# Changing an antibody Fv against a Rhodomicrobium phage tail assembly protein

A glutamate projects from a helix at this site, its charged tip close to a patch of isoleucines and leucines. It belongs to a phage tail assembly protein from Rhodomicrobium, and the binder facing it is an antibody Fv. Every structure and binding outcome here comes from computation, with nothing measured.

Target sequence: MAAPAKETIYKLLVPVTFEGSERTEIKLRRVKARDIRDLEREDAGSAQTFFLISRLSGWPPEGVEEMDAADIEGVATIIEGFIGKKRPRR

Starting Fv: VH: QVQLQESGPGLVKPSQTLSLTCTVSGYSDDSIYFWNWIRQHPGKGLEWIGYISTILMRFYNPSLKSRVTISRDTSKNQFSLKLSSVTAADTAVYYCARSEEESAYWGQGTLVTVSS VL: DVVMTQSPLSLPVTLGQPASISCRSSQSLIDSNGKNRLEWFQQRPGQSPRLLIYGASNRASGVPDRFSGSGSGTDFTLKISRVEAEDVGVYYCYQKGYTYSTFGQGTKLEIK

Co-folded model of the target and the binder:
Amino acid sequence: MAAPAKETIYKLLVPVTFEGSERTEIKLRRVKARDIRDLEREDAGSAQTFFLISRLSGWPPEGVEEMDAADIEGVATIIEGFIGKKRPRR
Amino acid sequence: QVQLQESGPGLVKPSQTLSLTCTVSGYSDDSIYFWNWIRQHPGKGLEWIGYISTILMRFYNPSLKSRVTISRDTSKNQFSLKLSSVTAADTAVYYCARSEEESAYWGQGTLVTVSS
Amino acid sequence: DVVMTQSPLSLPVTLGQPASISCRSSQSLIDSNGKNRLEWFQQRPGQSPRLLIYGASNRASGVPDRFSGSGSGTDFTLKISRVEAEDVGVYYCYQKGYTYSTFGQGTKLEIK
Repeated sequence: MAAPAKETIYKLLVPVTFEGSERTEIKLRRVKARDIRDLEREDAGSAQTFFLISRLSGWPPEGVEEMDAADIEGVATIIEGFIGKKRPRR
Repeated sequence: QVQLQESGPGLVKPSQTLSLTCTVSGYSDDSIYFWNWIRQHPGKGLEWIGYISTILMRFYNPSLKSRVTISRDTSKNQFSLKLSSVTAADTAVYYCARSEEESAYWGQGTLVTVSS
Repeated sequence: DVVMTQSPLSLPVTLGQPASISCRSSQSLIDSNGKNRLEWFQQRPGQSPRLLIYGASNRASGVPDRFSGSGSGTDFTLKISRVEAEDVGVYYCYQKGYTYSTFGQGTKLEIK
């Protein structure tokens, strides 16, 4: 069984343009414990989502803020999955 | 098997903060879950208050978000609701619930009455 | 904001007959994987809600096969093929959003 990928690529439903370049996908590294620790300091709602997406993708905040709401939700789903799947208990 | 139980005061005075805790038992967890608070006003339908996720992302009902704080203490298998500046309109049965992709587990619910 | 509208709000049904409940969302509930973020809950009198259907059409564990869900996008239906006495209660559709979740108003099912 192969190790989990270092990065996950999410194809955007709605492309985003920033810094003069159109982006059709976003690459996300896996979440680390320090990311979760730092997330606790963010206010609830969109601010924490933008914070985490920016940190895991390397995108500047202005790029993340231009993402379609459906793409934000899709990426958030992927990020929640980085914690891993529930282990079989029986 | 997973069990959820709400606890906290059943009577809260106006302008105070409603504070509830949900204790989760039968659970050991590396999986993705959403830990919700939901309420039901007397004789009315269900209203979603908000959730906290496994990675501590927090999202609240926009109509309530200025007064809501949801937090989680993973070392105690608990998550909590604080609703500030309550009025009689906040009288309801409050439920905690854990949601997953294919299942959901709900507590029994606890009535909180906001009255002088 | 995603508004969930159920119809009818009150549903008297003769025992043994089918029942159908409609739910409409103000926005599409299809996620990036093509799955619908729509659930149905049952609340029997005096009890906590119970998940019946997830992903618009999948029965949760332990739910009788007389319950079925259908629909996609903005229009969804819960059907009970043959209503039994234990089916009395209130049924809620629920959109399961990552940033915001919404219940419908509920449909009260009664035996007439």

Numbering is sequential along each chain, not by an antibody scheme. That glutamate is target Glu80, and it accepts a hydrogen bond from heavy-chain Ser53. The same loop, CDR-H2, makes most of the starting contacts, while light-chain Arg37 forms a salt bridge with target Glu73. Each design is built from the current lead and compared with it, beginning with the starting Fv.

## Heavy-chain Ile32Met and Tyr60Leu

Following Ile32Met and Tyr60Leu, the complex is predicted to be far less stable. In the lead, heavy-chain Ile32 rests against target Glu80 and Gly81, and heavy-chain Tyr60 covers target Ala44. The variant cannot be placed reliably. Trading a branched side chain for a flexible one, or losing a flat ring, could loosen these shallow contacts.

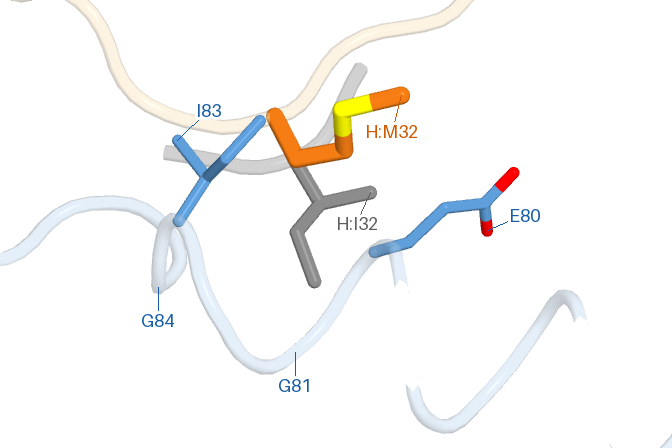
Heavy-chain Ile32Met near target Glu80 and Gly81, with the old side chain gray, the new one orange and target residues blue. The close-ups each come from a single predicted structure, whose polar contacts are dashed; the text goes by what most predictions agree on, which may be fewer bonds.

## Heavy-chain Ser31Trp and Arg58Leu

According to the prediction, Ser31Trp with Arg58Leu makes the binder much worse at holding the target. Heavy-chain Ser31 only grazes target Gly84 and Lys85. Heavy-chain Arg58, however, hydrogen-bonds to target Gln48 and the backbones of Leu39, Glu42 and Gly45. No convincing complex emerges. Leucine cannot replace arginine's side-chain hydrogen bonds, making it the likelier cause, though the bulky tryptophan may contribute.

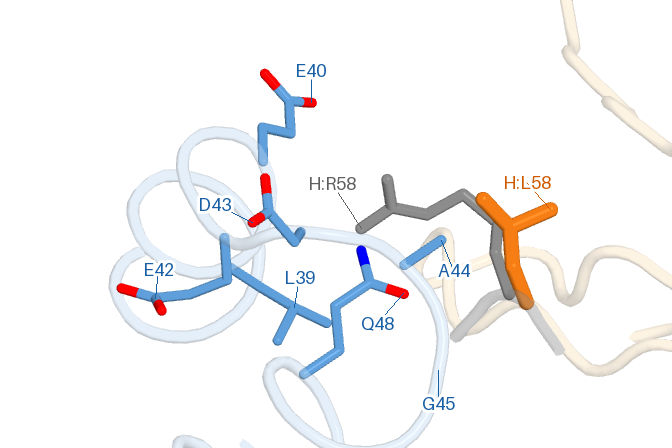
Heavy-chain Arg58Leu beside target Leu39, Glu42, Gly45 and Gln48.

## Heavy-chain Leu56Gln and Phe59Tyr

The binder bearing Leu56Gln and Phe59Tyr is expected to engage the target more tightly, and it becomes the current lead. Heavy-chain Tyr59 keeps the ring against target Gly45 and adds a hydrogen bond to Thr49, a natural use for its hydroxyl. Heavy-chain Gln56 still touches target Ile36 but loses Glu40.

Elsewhere, heavy-chain Ile55 reaches target Ile79, and light-chain Tyr98 gains a hydrogen bond to target Glu80. Neither change can take sole credit.

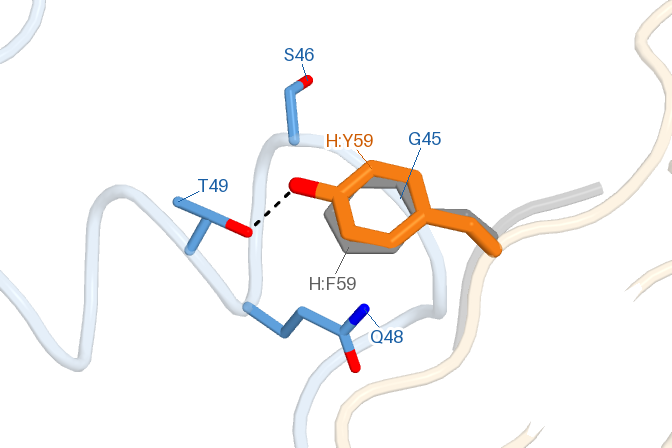
Heavy-chain Phe59Tyr near target Gly45 and Thr49.

## Heavy-chain Asp29Glu and light-chain Gly97Leu

Under Asp29Glu and Gly97Leu, predicted affinity drops sharply. Heavy-chain position 29 has no consistent target contact before or after. Light-chain Leu97, unlike the glycine, lies against target Lys86 and forms a backbone hydrogen bond with it, but the Fv now binds in a different orientation. Adding a side chain at this glycine may disturb CDR-L3 enough to disfavor the original arrangement.

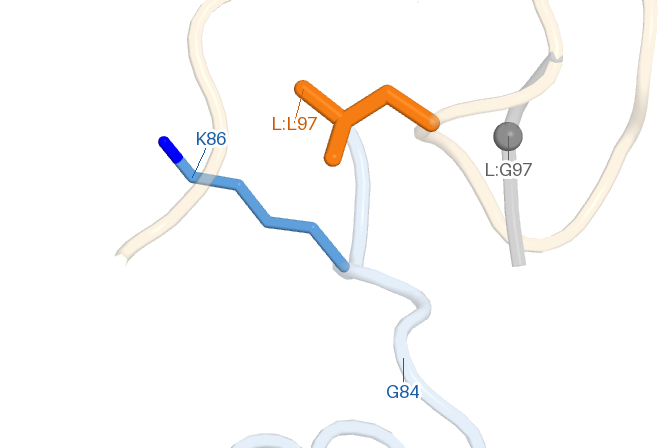
Light-chain Gly97Leu near target Gly84 and Lys86, with the old binder superimposed on the new pose.

## Heavy-chain Arg58Glu and Tyr59Ile

The Arg58Glu and Tyr59Ile pair is strongly affinity-reducing in the model, which finds no dependable binding position. Glutamate cannot donate heavy-chain Arg58's hydrogen bonds to the target backbone, and it brings negative charge near target Glu40 and Glu42. Isoleucine lacks both the ring that meets target Gly45 and the hydroxyl that bonds to Thr49. Either loss could be enough.

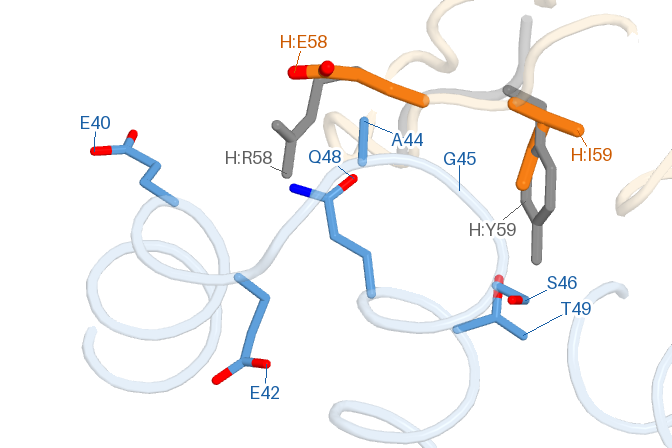
Heavy-chain Arg58Glu and Tyr59Ile beside target Glu40, Glu42, Gly45 and Thr49.

## Heavy-chain Tyr33Ile and Met57Leu

Tyr33Ile with Met57Leu is predicted to favor binding, and both changes carry forward. Heavy-chain position 33 stays off the target. Heavy-chain Leu57 keeps methionine's contacts with target Leu39 and Gln48 but loses Thr49 and Leu52, and light-chain Tyr98 loses its hydrogen bond to target Glu80.

The contacts do not explain the gain. A less flexible hydrophobic residue at 57, or an indirect effect on loop shape from 33, might.

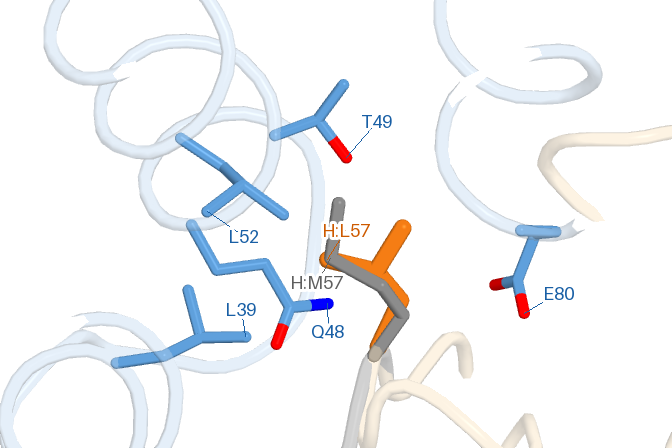
Heavy-chain Met57Leu among target Leu39, Gln48, Thr49 and Leu52.

## Heavy-chain Asp29Glu, Ile55Phe and Leu57Asn, with light-chain Tyr98Met

With these four changes, the modelled complex is much less stable. In the current lead, heavy-chain Asp29 forms a salt bridge with target Arg89, heavy-chain Ile55 meets target Ile79, Glu80 and Ile83, and light-chain Tyr98 lies against target Glu73 and Ala76.

The variant's placement is uncertain. Phenylalanine may crowd the hydrophobic patch, and asparagine is a poor partner for target Leu39, but the four effects cannot be separated.

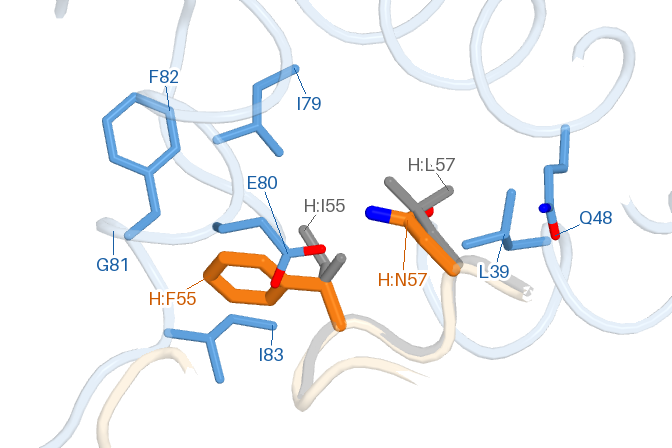
Heavy-chain Ile55Phe and Leu57Asn, overlaid on the earlier design's pose, near target Leu39, Gln48, Ile79 and Ile83.

## Heavy-chain Asp29Tyr and Leu57Arg

The prediction has Asp29Tyr with Leu57Arg leaving the binder far worse at holding the target, with no trustworthy pose. Tyrosine cannot keep the salt bridge to target Arg89. Arginine puts a long, charged side chain where heavy-chain Leu57 meets target Leu39 and Gln48. As with asparagine, a polar residue may be costly to bury here.

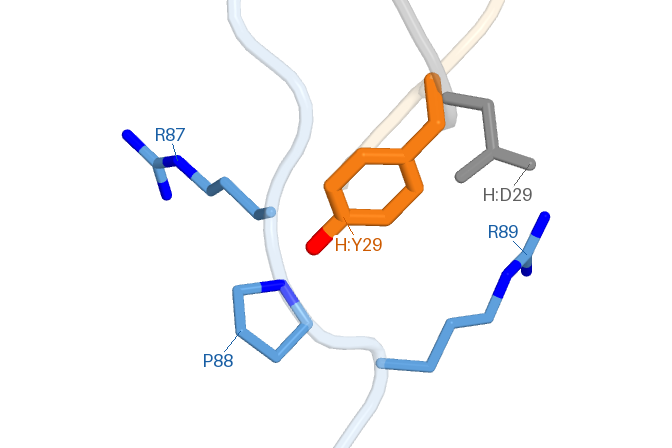
Heavy-chain Asp29Tyr, overlaid on the earlier design's pose, near target Arg87, Pro88 and Arg89.

## Heavy-chain Ile55Leu and Tyr59Glu

The binder bearing Ile55Leu and Tyr59Glu is predicted to engage the target far less tightly, and no credible complex forms. Leucine keeps the hydrophobic character facing target Ile79 and Ile83 but moves the branch point. Glutamate is the more drastic change, replacing the ring over target Gly45 with a charge beside an already acidic loop.

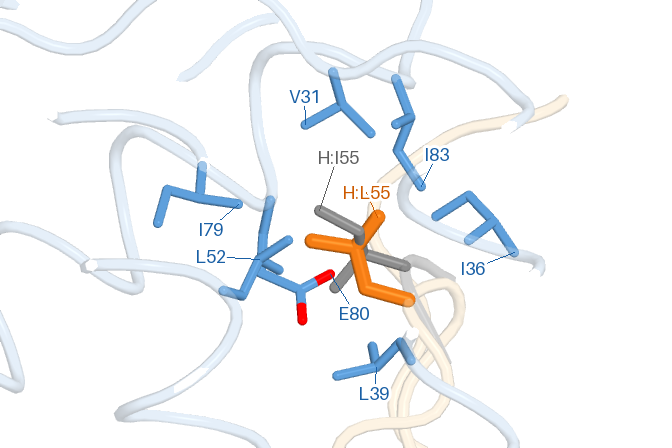
Heavy-chain Ile55Leu among target Val31, Ile36, Leu52, Ile79 and Ile83.

## Heavy-chain Ile55Leu and Tyr60Phe

Under Ile55Leu and Tyr60Phe, computed affinity goes down. Heavy-chain Leu55 keeps target Ile79, Glu80 and Ile83 and adds Val31, Ile36 and Leu52, while heavy-chain Phe60 still covers target Ala44.

These contacts give no reason for the decline. Isoleucine's branching near the backbone may suit the loop better, or the lost hydroxyl may matter. Touching more of the target does not guarantee a better fit.

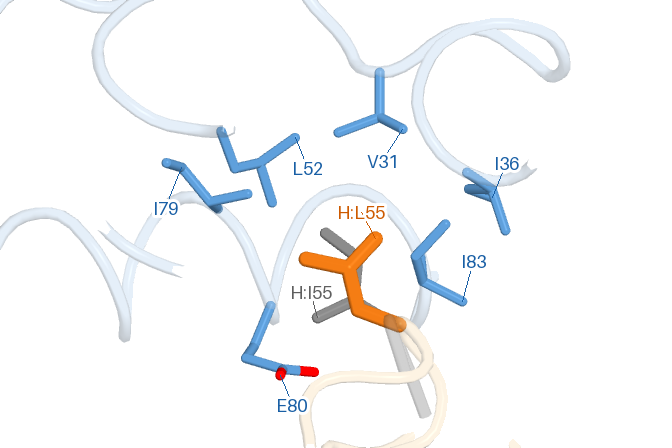
Heavy-chain Ile55Leu with target Val31, Ile36, Leu52, Ile79, Glu80 and Ile83.

## Heavy-chain Ser53Thr, Ile55Leu and Tyr59Phe, with light-chain Arg37Lys

Together, these conservative changes are predicted to be strongly affinity-reducing. Heavy-chain Thr53 keeps the hydrogen bond to target Glu80, and light-chain Lys37 keeps the salt bridge to target Glu73. Heavy-chain Leu55 adds target Val31, Ile36 and a backbone hydrogen bond to Glu80.

However, the Fv shifts, heavy-chain Gln56 leaves target Ile36, and heavy-chain Phe59 cannot hydrogen-bond to target Thr49. Several small mismatches may be adding up.

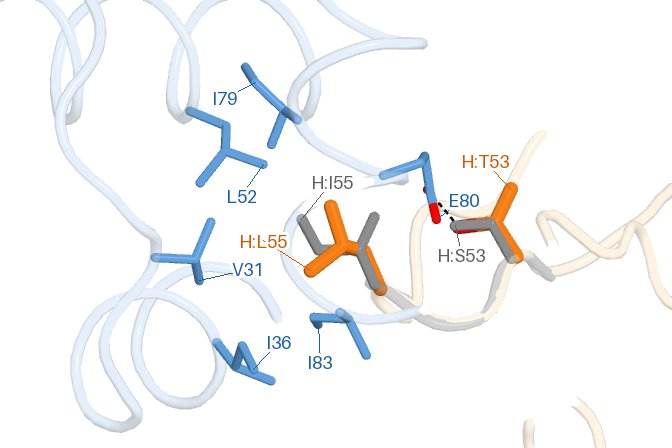
Heavy-chain Ile55Leu and Ser53Thr near target Ile36, Ile79, Glu80 and Ile83.

## Heavy-chain Gln56Gly

Gln56Gly favors binding in the model and becomes the current lead. Glutamine touches target Ile36, whereas glycine only brushes target Leu39 and Gln48. Because this change comes alone, the gain belongs to it, although added contact does not account for it. Glycine may let CDR-H2 turn more easily or bring its hydrophobic neighbors closer to the target.

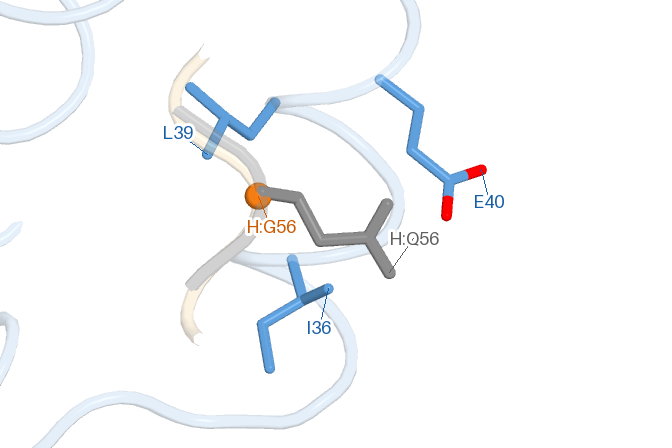
Heavy-chain Gln56Gly beside target Ile36, Leu39 and Glu40.

## Heavy-chain Asp29Glu and Tyr59Asn

Following Asp29Glu and Tyr59Asn, the complex is expected to be far less stable, and its arrangement is unresolved. Heavy-chain Asp29 now only skims target Lys85 and Lys86, whereas heavy-chain Tyr59 covers target Gly45 and Ser46 and hydrogen-bonds to Thr49. Asparagine can form hydrogen bonds but lacks tyrosine's reach and flat surface. Asp29Glu remains a suspect too, since every design containing it so far fares poorly.

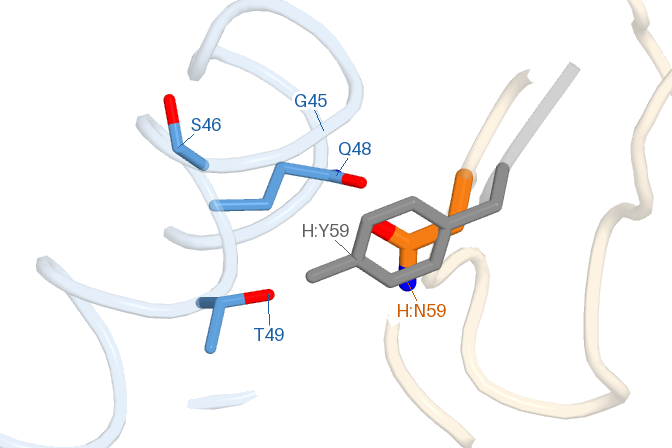
Heavy-chain Tyr59Asn near target Gly45, Ser46 and Thr49.

## Heavy-chain Glu102Thr

According to the prediction, Glu102Thr makes the binder about as good at holding the target as before. Neither residue at this CDR-H3 position makes lasting contact with the target, which probably explains why removing the charge matters so little. The lead keeps its glutamate.

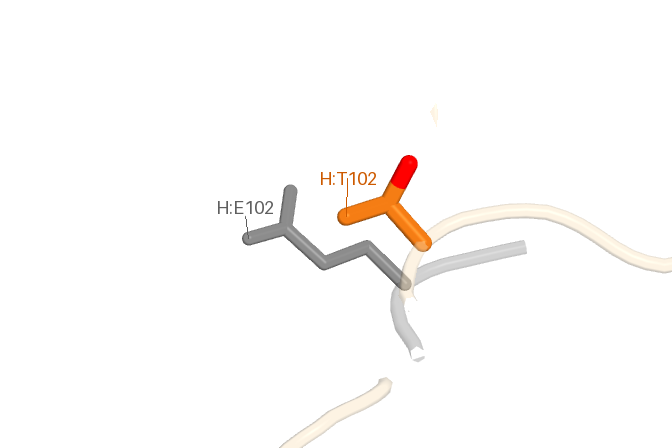
Heavy-chain Glu102Thr, with no target residue near enough to draw.

## Heavy-chain Phe34Tyr and Thr54Leu, with light-chain Ser32Thr and Tyr98Phe

The binder bearing these four changes is predicted to engage the target more tightly, and all four enter the lead. Heavy-chain Leu54 keeps threonine's contact with target Ile83, adds Gly84, and makes a backbone hydrogen bond to Glu80. Heavy-chain Tyr34 grazes target Glu80, where phenylalanine has no regular contact in the previous lead.

Light-chain Thr32, with its extra methyl, firms up a faint contact with target Leu13 and Ala70. Light-chain Phe98 stays against target Glu73 and Ala76 without the hydroxyl. Heavy-chain Ile55 and Leu57 also gain target Leu52 and Thr49, respectively. This suggests a generally closer fit, with no single change isolated as the cause.

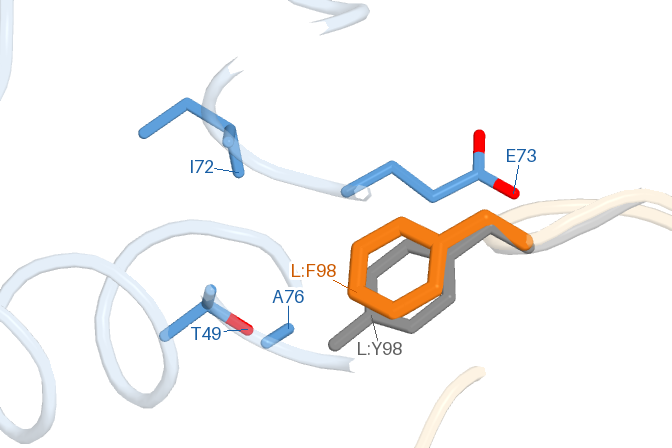
Light-chain Tyr98Phe near target Thr49, Ile72, Glu73 and Ala76.

## Heavy-chain Asp30Gln

Under Asp30Gln, predicted affinity holds roughly steady, so the lead is unchanged. Heavy-chain Asp30 touches target Lys86 and forms a salt bridge with it, while glutamine makes no persistent contact. A salt bridge to a flexible loop lysine may be worth little when water competes for both charges.

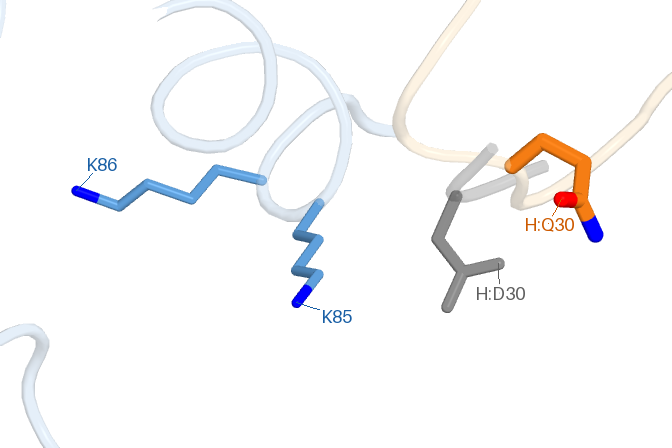
Heavy-chain Asp30Gln near target Lys85 and Lys86.

## Heavy-chain Asp30Ser

Asp30Ser is essentially affinity-neutral in the model and is not carried forward. Serine also gives up the salt bridge to target Lys86 and only brushes Gly84. Two uncharged replacements of different sizes behaving alike suggest that this bridge is dispensable.

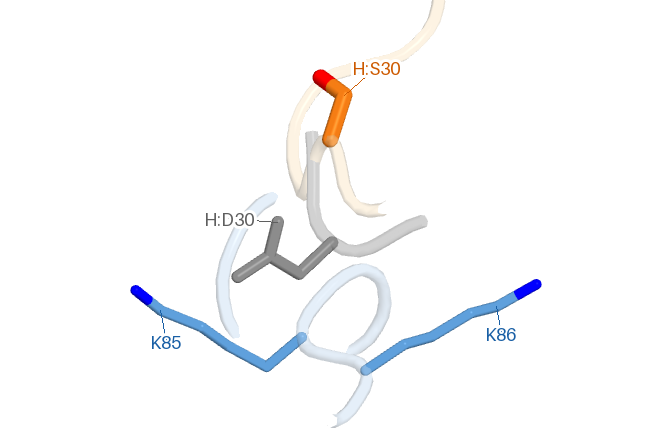
Heavy-chain Asp30Ser near target Lys85 and Lys86.

## The resulting Fv

The best design overall carries heavy-chain Tyr33Ile, Phe34Tyr, Thr54Leu, Leu56Gly, Met57Leu and Phe59Tyr, plus light-chain Ser32Thr and Tyr98Phe. It is predicted to bind far better than the starting Fv, with a confidently modelled interface.

Final Fv: VH: QVQLQESGPGLVKPSQTLSLTCTVSGYSDDSIIYWNWIRQHPGKGLEWIGYISLIGLRYYNPSLKSRVTISRDTSKNQFSLKLSSVTAADTAVYYCARSEEESAYWGQGTLVTVSS VL: DVVMTQSPLSLPVTLGQPASISCRSSQSLIDTNGKNRLEWFQQRPGQSPRLLIYGASNRASGVPDRFSGSGSGTDFTLKISRVEAEDVGVYYCYQKGFTYSTFGQGTKLEIK

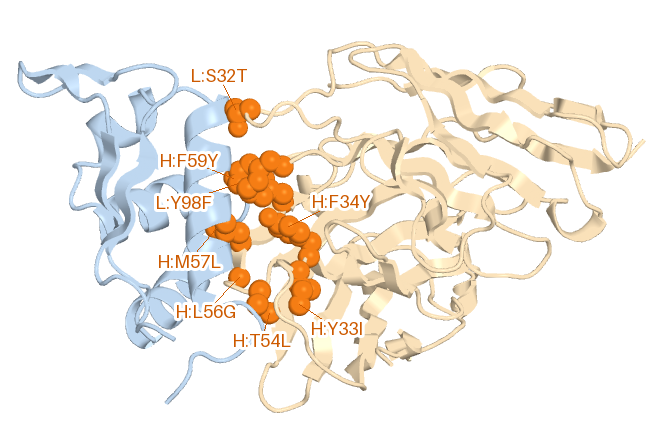
The final complex, with the target pale blue, the binder pale orange and side chains that differ from the start as orange spheres.

## What this target wants from a binder

The predictions favor an interface carried by CDR-H2. Aliphatic side chains suit the target's hydrophobic patch: heavy-chain Leu54 by target Ile83, heavy-chain Ile55 among target Val31, Leu39, Leu52 and Ile83, and heavy-chain Leu57 against target Leu39 and Leu52. Glycine is preferred to glutamine at heavy-chain 56.

The polar anchors are heavy-chain Ser53 to target Glu80, heavy-chain Arg58 to target Gln48 and the nearby backbone, and heavy-chain Tyr59 to target Thr49. Heavy-chain Ile32 and Tyr60 cover target Glu80 and Ala44. Light-chain Arg37 supplies a positive charge for target Glu73, flanked by the ring of light-chain Phe98 and the small Thr32. Heavy-chain 30 and 102 tolerate the uncharged residues tried.

The predictions argue against replacing heavy-chain Ile55 or Arg58, putting polar residues at heavy-chain 57, or removing the ring at heavy-chain 59. Changes at heavy-chain Asp29 and light-chain Gly97 also look risky. All of these warnings come from combined changes, so they are less certain than the single-change results.